# An antibody Fv modelled against SsrA-binding protein

Target, bacterial SsrA-binding protein: MNVYAENKKALHEFEVQETLEAGIELLGIEVKSVRSHKISLVGSYIFPRHGEVWLVGATIAPYQPNNTPKDYEQTRERKILLRKQEIQYLIGKFSTKGLTLLPLRVYNKNNRIKLLIAVARKFKKHDKRERMKERETHRTVERTLKEI

Starting Fv, heavy and light variable domains: VH: DVQLQESGPSLVKPSQTLSLTCSVTGDSFYSFFWSWIRKFPGNRLEYMGYVLTNGGTKYNPSLKSRISITRDTSKNQYYLDLNSVTTEDTATYYCANNPNGYWGQGTLVTVSA VL: DIVLTQSPATLSVTPGNSVSLSCRASQSIDNDLHWYQQKSHESPRLLIKYASIRESGIPSRFRGRGRGTRFRLSINSVETEDFGMYFCQQQNNGIATFGGGTKLEIK

The site combines hydrophobic strand residues (Phe14, Tyr45, Phe47, Pro48, Val56), a helical face bearing Gln88, Ile91, Phe94 and Ser95, and loops containing Val42, His50, Gly57 and Glu77. Antibody residues carry the prefix H: (heavy) or L: (light), and target residues carry none. Numbering runs sequentially along each chain and follows no antibody convention.

Every structure and outcome here is a computed view of the interface, and none is a laboratory measurement. Each mutant is made from, and compared with, the current lead, which at first is the starting Fv.

Mutant 1. Here H:asparagine 54 to tyrosine is examined. Predicted binding is greatly diminished by it. In CDR-H2, H:Asn54 hydrogen bonds to the backbone of Val42 and Gly57, whereas the mutant cannot be placed reliably on the target. A compact amide can both donate and accept hydrogen bonds at close range, an arrangement that a bulky phenol probably cannot reproduce.

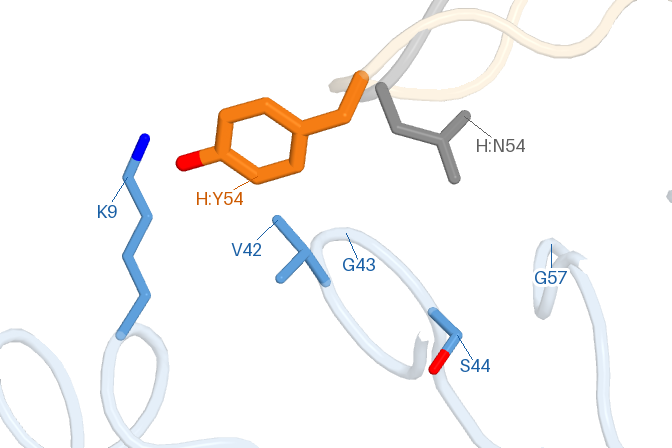
H:asparagine 54 to tyrosine, overlaid on the earlier pose near Val42, Gly43 and Gly57, with the old side chain gray, the new one orange and target residues blue. These views use one predicted model apiece and draw its polar contacts as dashes; the text follows the consensus of the predictions, so the two can differ.

Mutant 2. The reading on L:lysine 49 to glutamate with L:isoleucine 53 to valine is a large loss in predicted affinity. The framework residue L:Lys49 rests against Ser95 and hydrogen bonds to its backbone, while L:Ile53 of CDR-L2 grazes the same serine. No dependable complex emerges afterward. Glutamate cannot replace lysine as a donor to a backbone carbonyl, a plausible cause, although the valine may contribute.

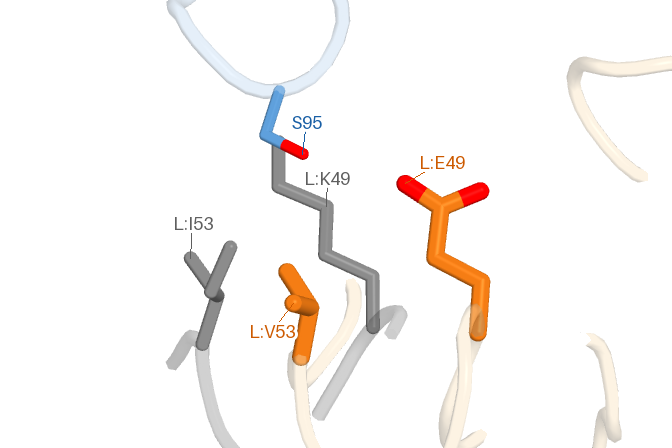
L:lysine 49 to glutamate and L:isoleucine 53 to valine, beside Ser95.

Mutant 3. The mutant combining L:glutamate 55 to proline and L:asparagine 92 to tyrosine is expected to bind far less tightly than the current lead. L:Asn92 in CDR-L3 lies against His50, and L:Glu55 in CDR-L2 has no lasting target contact. The mutant's placement is uncertain. Tyrosine may crowd His50, or proline may distort its own loop.

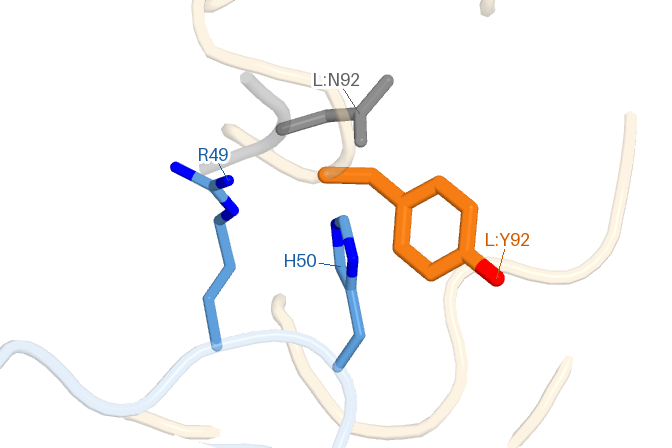
L:asparagine 92 to tyrosine, with Arg49 and His50.

Mutant 4. With L:lysine 49 to tyrosine and L:glycine 94 to aspartate, the modelled grip loosens sharply. In the lead, L:Lys49 bonds to the Ser95 backbone and L:Gly94 of CDR-L3 brushes Arg49 and Glu77; the mutant has no well-defined binding position. Either losing the lysine's amino group or bringing a carboxylate near Glu77 could be responsible.

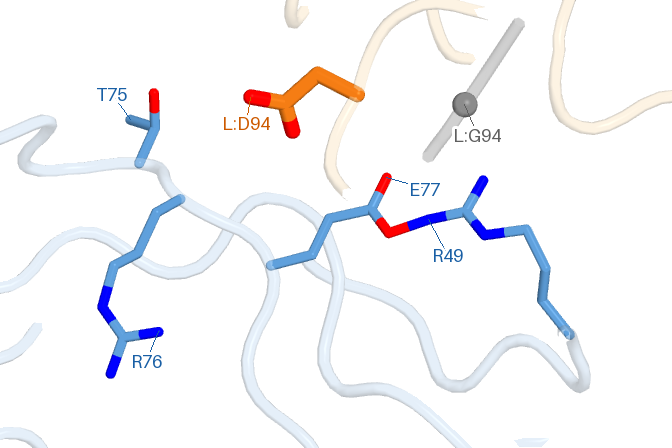
L:glycine 94 to aspartate, near Arg49, Thr75 and Glu77.

Mutant 5. Here L:aspartate 30 to tyrosine and L:aspartate 32 to serine are examined together. Predicted binding is enhanced, and this mutant becomes the current lead. Both positions lie in CDR-L1. L:Tyr30 keeps the aspartate's packing against His50 and Gly51 and reaches farther to hydrogen bond with Gln88. L:Ser32 preserves the packing against Arg49 and His50 and the bond to the His50 backbone. The added bond may explain the gain, though shedding negative charge could also help.

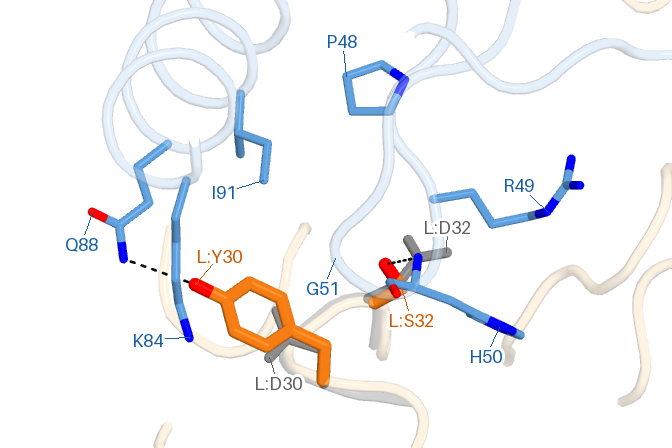
L:aspartate 30 to tyrosine and L:aspartate 32 to serine, with Arg49, His50, Gly51 and Gln88.

Mutant 6. For L:tyrosine 50 to alanine with L:glutamine 90 to tyrosine, the prediction is a severe loss in affinity. L:Tyr50 of CDR-L2 covers Pro48, Ile91 and Phe94 and hydrogen bonds to the Pro48 backbone, while L:Gln90 of CDR-L3 bonds to His50. The mutant yields no trustworthy arrangement. Alanine presumably leaves the hydrophobic patch uncovered, and the new ring may fit poorly beside His50, but the effects cannot be separated.

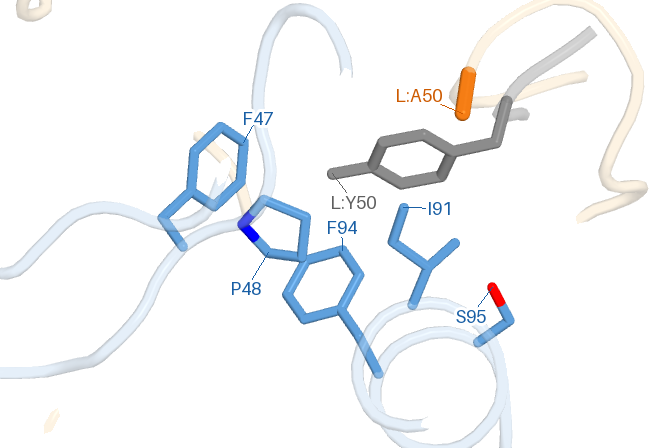
L:tyrosine 50 to alanine, facing Pro48, Ile91 and Phe94.

Mutant 7. The L:asparagine 93 to leucine mutant is predicted to bind less tightly than the current lead. L:Asn93 in CDR-L3 only skims Arg49 and Glu77, whereas leucine settles against Arg49 and Trp54. These added contacts do not explain the loss. One possibility is that a polar amide better suits the charged surroundings.

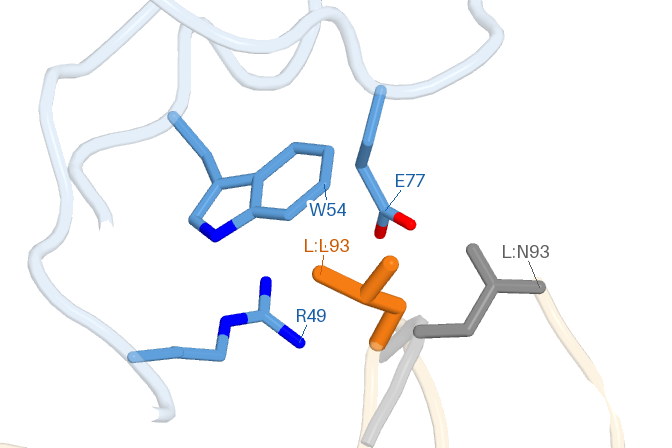
L:asparagine 93 to leucine, among Arg49, Trp54 and Glu77.

Mutant 8. With H:tyrosine 30 to valine and L:serine 32 to glutamine, the computed grip loosens drastically. H:Tyr30 in CDR-H1 has no persistent contact in this lead, while L:Ser32 fits against Arg49 and His50 and bonds to the latter's backbone. The mutant's orientation is unresolved. Glutamine may be too long for a space that accepts aspartate and serine, although an effect of the valine is not excluded.

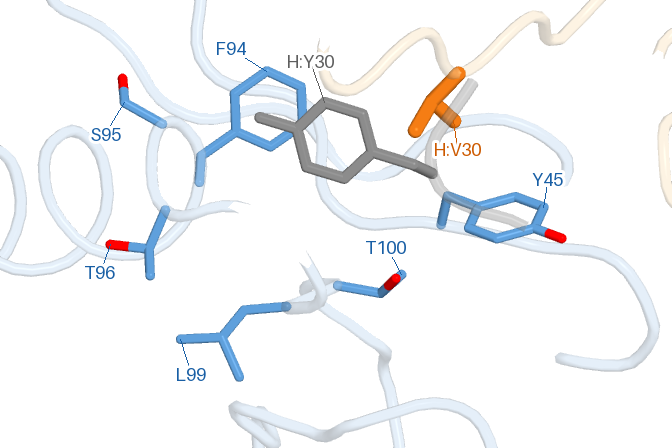
H:tyrosine 30 to valine, with Tyr45, Phe94 and Thr100.

Mutant 9. Here H:phenylalanine 32 to glycine is examined with H:threonine 53 to serine. Modelled binding is enhanced, and both substitutions join the lead. In CDR-H1, the H:Phe32 ring leans on Tyr45 and Thr100; glycine gives up that packing and hydrogen bonds to Tyr45 through its backbone. In CDR-H2, H:Ser53 lightly touches Gly43, where threonine makes no regular contact. Removing bulk may let the main chain approach more closely, but neither change can be credited alone.

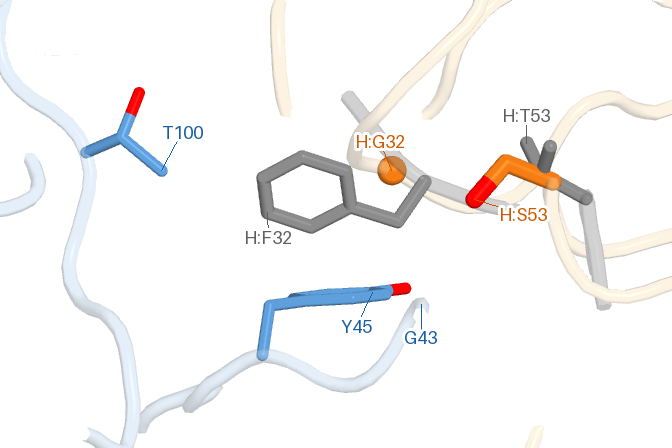
H:phenylalanine 32 to glycine and H:threonine 53 to serine, with Gly43, Tyr45 and Thr100.

Mutant 10. The reading on H:glycine 56 to valine is a gain in predicted affinity, and the substitution is carried forward. The CDR-H2 glycine makes no sustained contact, whereas valine packs against Gly57 and Thr75. This lone change accounts for the improvement, probably because a small branched side chain covers previously unused surface.

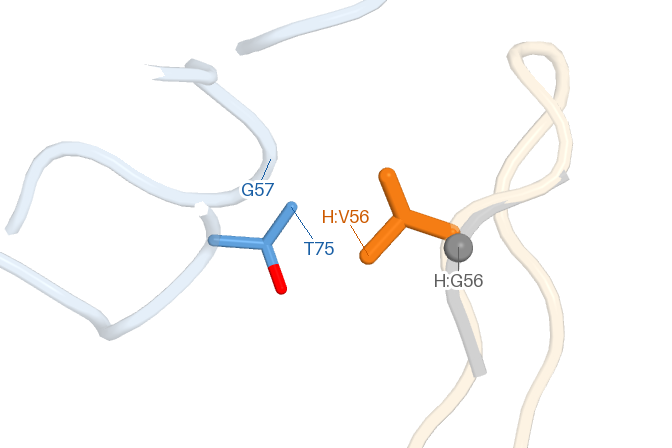
H:glycine 56 to valine, beside Gly57 and Thr75.

Mutant 11. The mutant bearing H:tyrosine 30 to serine and L:asparagine 93 to leucine is expected to bind less tightly than the current lead. In this lead H:Tyr30 lies on Glu13 and Phe14, but serine scarcely reaches Glu13. L:Leu93 replaces glancing contacts at Arg49 and Glu77 with packing against Trp54 and Glu77. Elsewhere, L:Tyr50 loses its packing with Pro48, L:Ile53 its packing with Ser95, and L:Gln91 its backbone bond to His50. The leucine is unfavorable alone in mutant 7, so the serine's share is unclear.

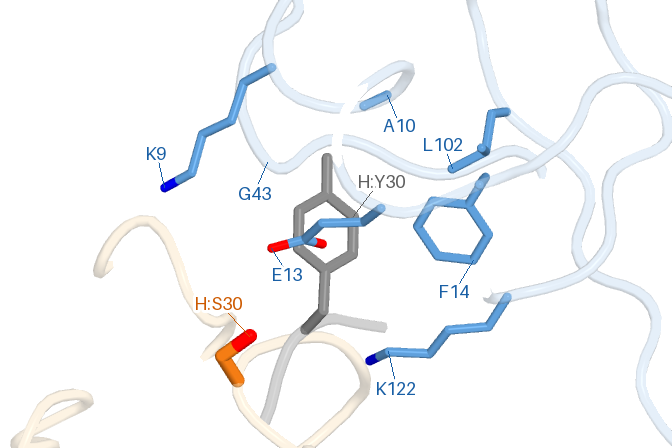
H:tyrosine 30 to serine, near Glu13, Phe14 and Leu102.

Mutant 12. When H:tyrosine 30 to serine accompanies L:asparagine 92 to aspartate, the predicted grip loosens. H:Ser30 trades ring packing on Glu13 and Phe14 for hydrogen bonds to Lys122 and, through its backbone, Tyr45. L:Asp92 stays against His50 and adds bonds to that residue's side chain and backbone. However, L:Ile29 and L:Ser32 no longer pack against His50, and L:Tyr30 loses its bond to Gln88. The new bonds apparently fail to repay what is lost.

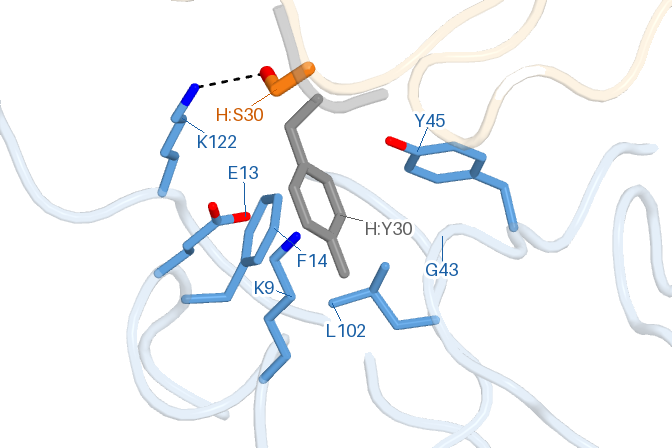
H:tyrosine 30 to serine, with Glu13, Phe14, Tyr45 and Lys122.

Mutant 13. Here H:phenylalanine 29 to leucine and H:threonine 57 to alanine are examined. Computed binding is essentially unaffected, and the lead stays as it is. Neither position, in CDR-H1 and CDR-H2 respectively, steadily touches the target before or after. H:Val56 loses contact with Gly57, while the framework residue L:Arg67 is no longer close to the like-charged Lys84. These changes may offset each other.

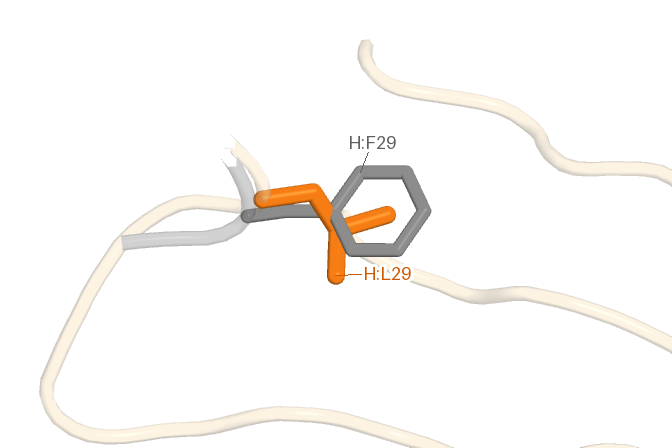
H:phenylalanine 29 to leucine, with no target residue near enough to draw.

Mutant 14. For L:tyrosine 50 to leucine with L:asparagine 92 to aspartate, the prediction is a loss in affinity. Leucine lacks the tyrosine's bond to Pro48 and its broad packing, merely grazing Pro48, Ile91 and Ser95. L:Asp92 hydrogen bonds to His50 where asparagine packs. A salt bridge forms between H:Asp27 and Lys122, and the L:Gln91 backbone bonds to Arg49, but the contacts of H:Val56 with Gly57, L:Ile29 with His50 and L:Tyr30 with Gln88 disappear. The CDR-L1 losses echo mutant 12, suggesting that the aspartate shares responsibility with the missing ring.

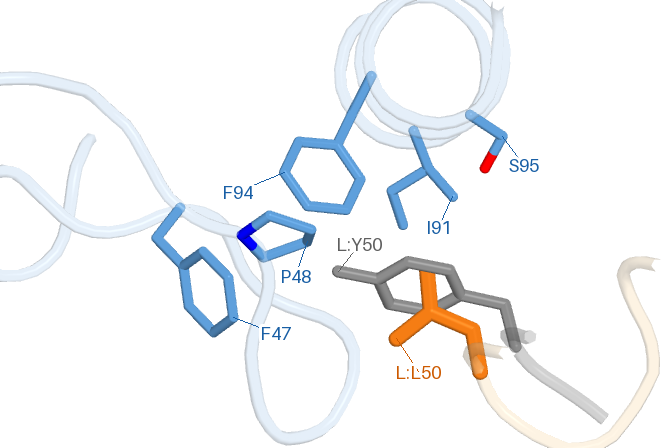
L:tyrosine 50 to leucine, facing Pro48, Ile91, Phe94 and Ser95.

Mutant 15. The mutant with H:serine 31 to glycine and L:isoleucine 53 to leucine is expected to bind about as well as the current lead, and is not adopted. The faint contact of H:Ser31 in CDR-H1 with Thr100 vanishes, and L:Leu53 only brushes Ser95, where isoleucine packs. Meanwhile H:Tyr30 gains contact with Leu102 and L:Arg67 parts from Lys84, perhaps compensating.

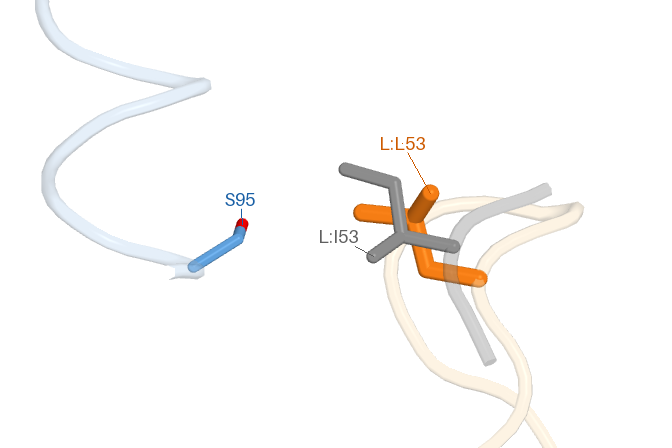
L:isoleucine 53 to leucine, beside Ser95.

Mutant 16. With L:isoleucine 29 to histidine and L:lysine 49 to serine, the modelled grip loosens greatly. In the lead, L:Ile29 of CDR-L1 flanks His50 and L:Lys49 holds Ser95; the mutant gives no convincing complex. Serine is probably too short to replace the lysine, and histidine may disturb the packing around His50.

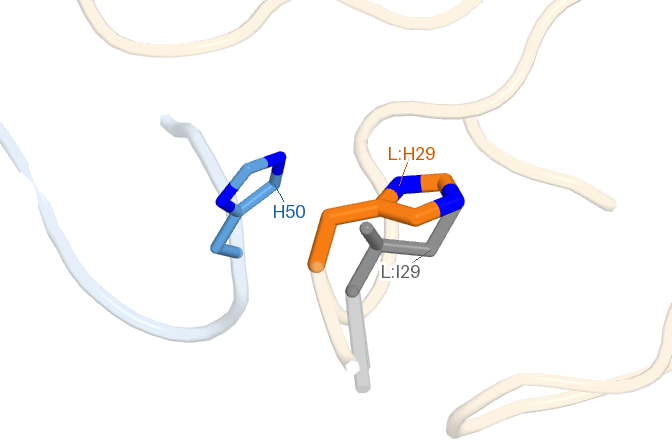
L:isoleucine 29 to histidine, overlaid on the earlier pose beside His50.

The best design overall is mutant 10, which has a confidently modelled interface and is predicted to bind far better than the starting Fv. It carries H:phenylalanine 32 to glycine, H:threonine 53 to serine, H:glycine 56 to valine, L:aspartate 30 to tyrosine and L:aspartate 32 to serine.

Its sequence: VH: DVQLQESGPSLVKPSQTLSLTCSVTGDSFYSGFWSWIRKFPGNRLEYMGYVLSNGVTKYNPSLKSRISITRDTSKNQYYLDLNSVTTEDTATYYCANNPNGYWGQGTLVTVSA VL: DIVLTQSPATLSVTPGNSVSLSCRASQSIYNSLHWYQQKSHESPRLLIKYASIRESGIPSRFRGRGRGTRFRLSINSVETEDFGMYFCQQQNNGIATFGGGTKLEIK

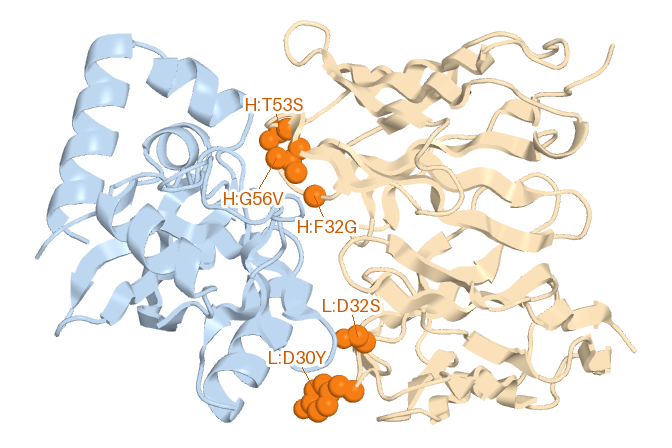
The whole final complex, with the target pale blue, the Fv pale orange and side chains that differ from the start as orange spheres.

On the light chain, the predictions favor a close-fitting enclosure for His50, built from hydrophobic L:Ile29, a tyrosine at L:30 that also reaches Gln88, a short polar residue at L:32, and the neutral amides L:Gln90, L:Gln91 and L:Asn92. Alongside it, they favor the ring and hydroxyl of L:Tyr50 at the Pro48, Ile91 and Phe94 patch, and the long hydrogen-bond donor L:Lys49 at Ser95. Every mutant replacing either of these fares worse, though each carries another substitution too.

On the heavy chain, they favor hydrophobic cover of Tyr45, Phe47 and Val56 by H:Phe33, H:Leu52 and H:Pro99, a compact amide at H:54, and a small branched side chain at H:56. Small residues at H:32 and H:53 are favored as a pair, and H:Tyr30 is probably worth keeping. The predictions argue against tyrosine at H:54 and leucine at L:93 and, less certainly, against larger side chains at L:32, L:90 or L:92 and aspartate at L:92 or L:94. New contacts appear most useful when they leave the existing ones intact.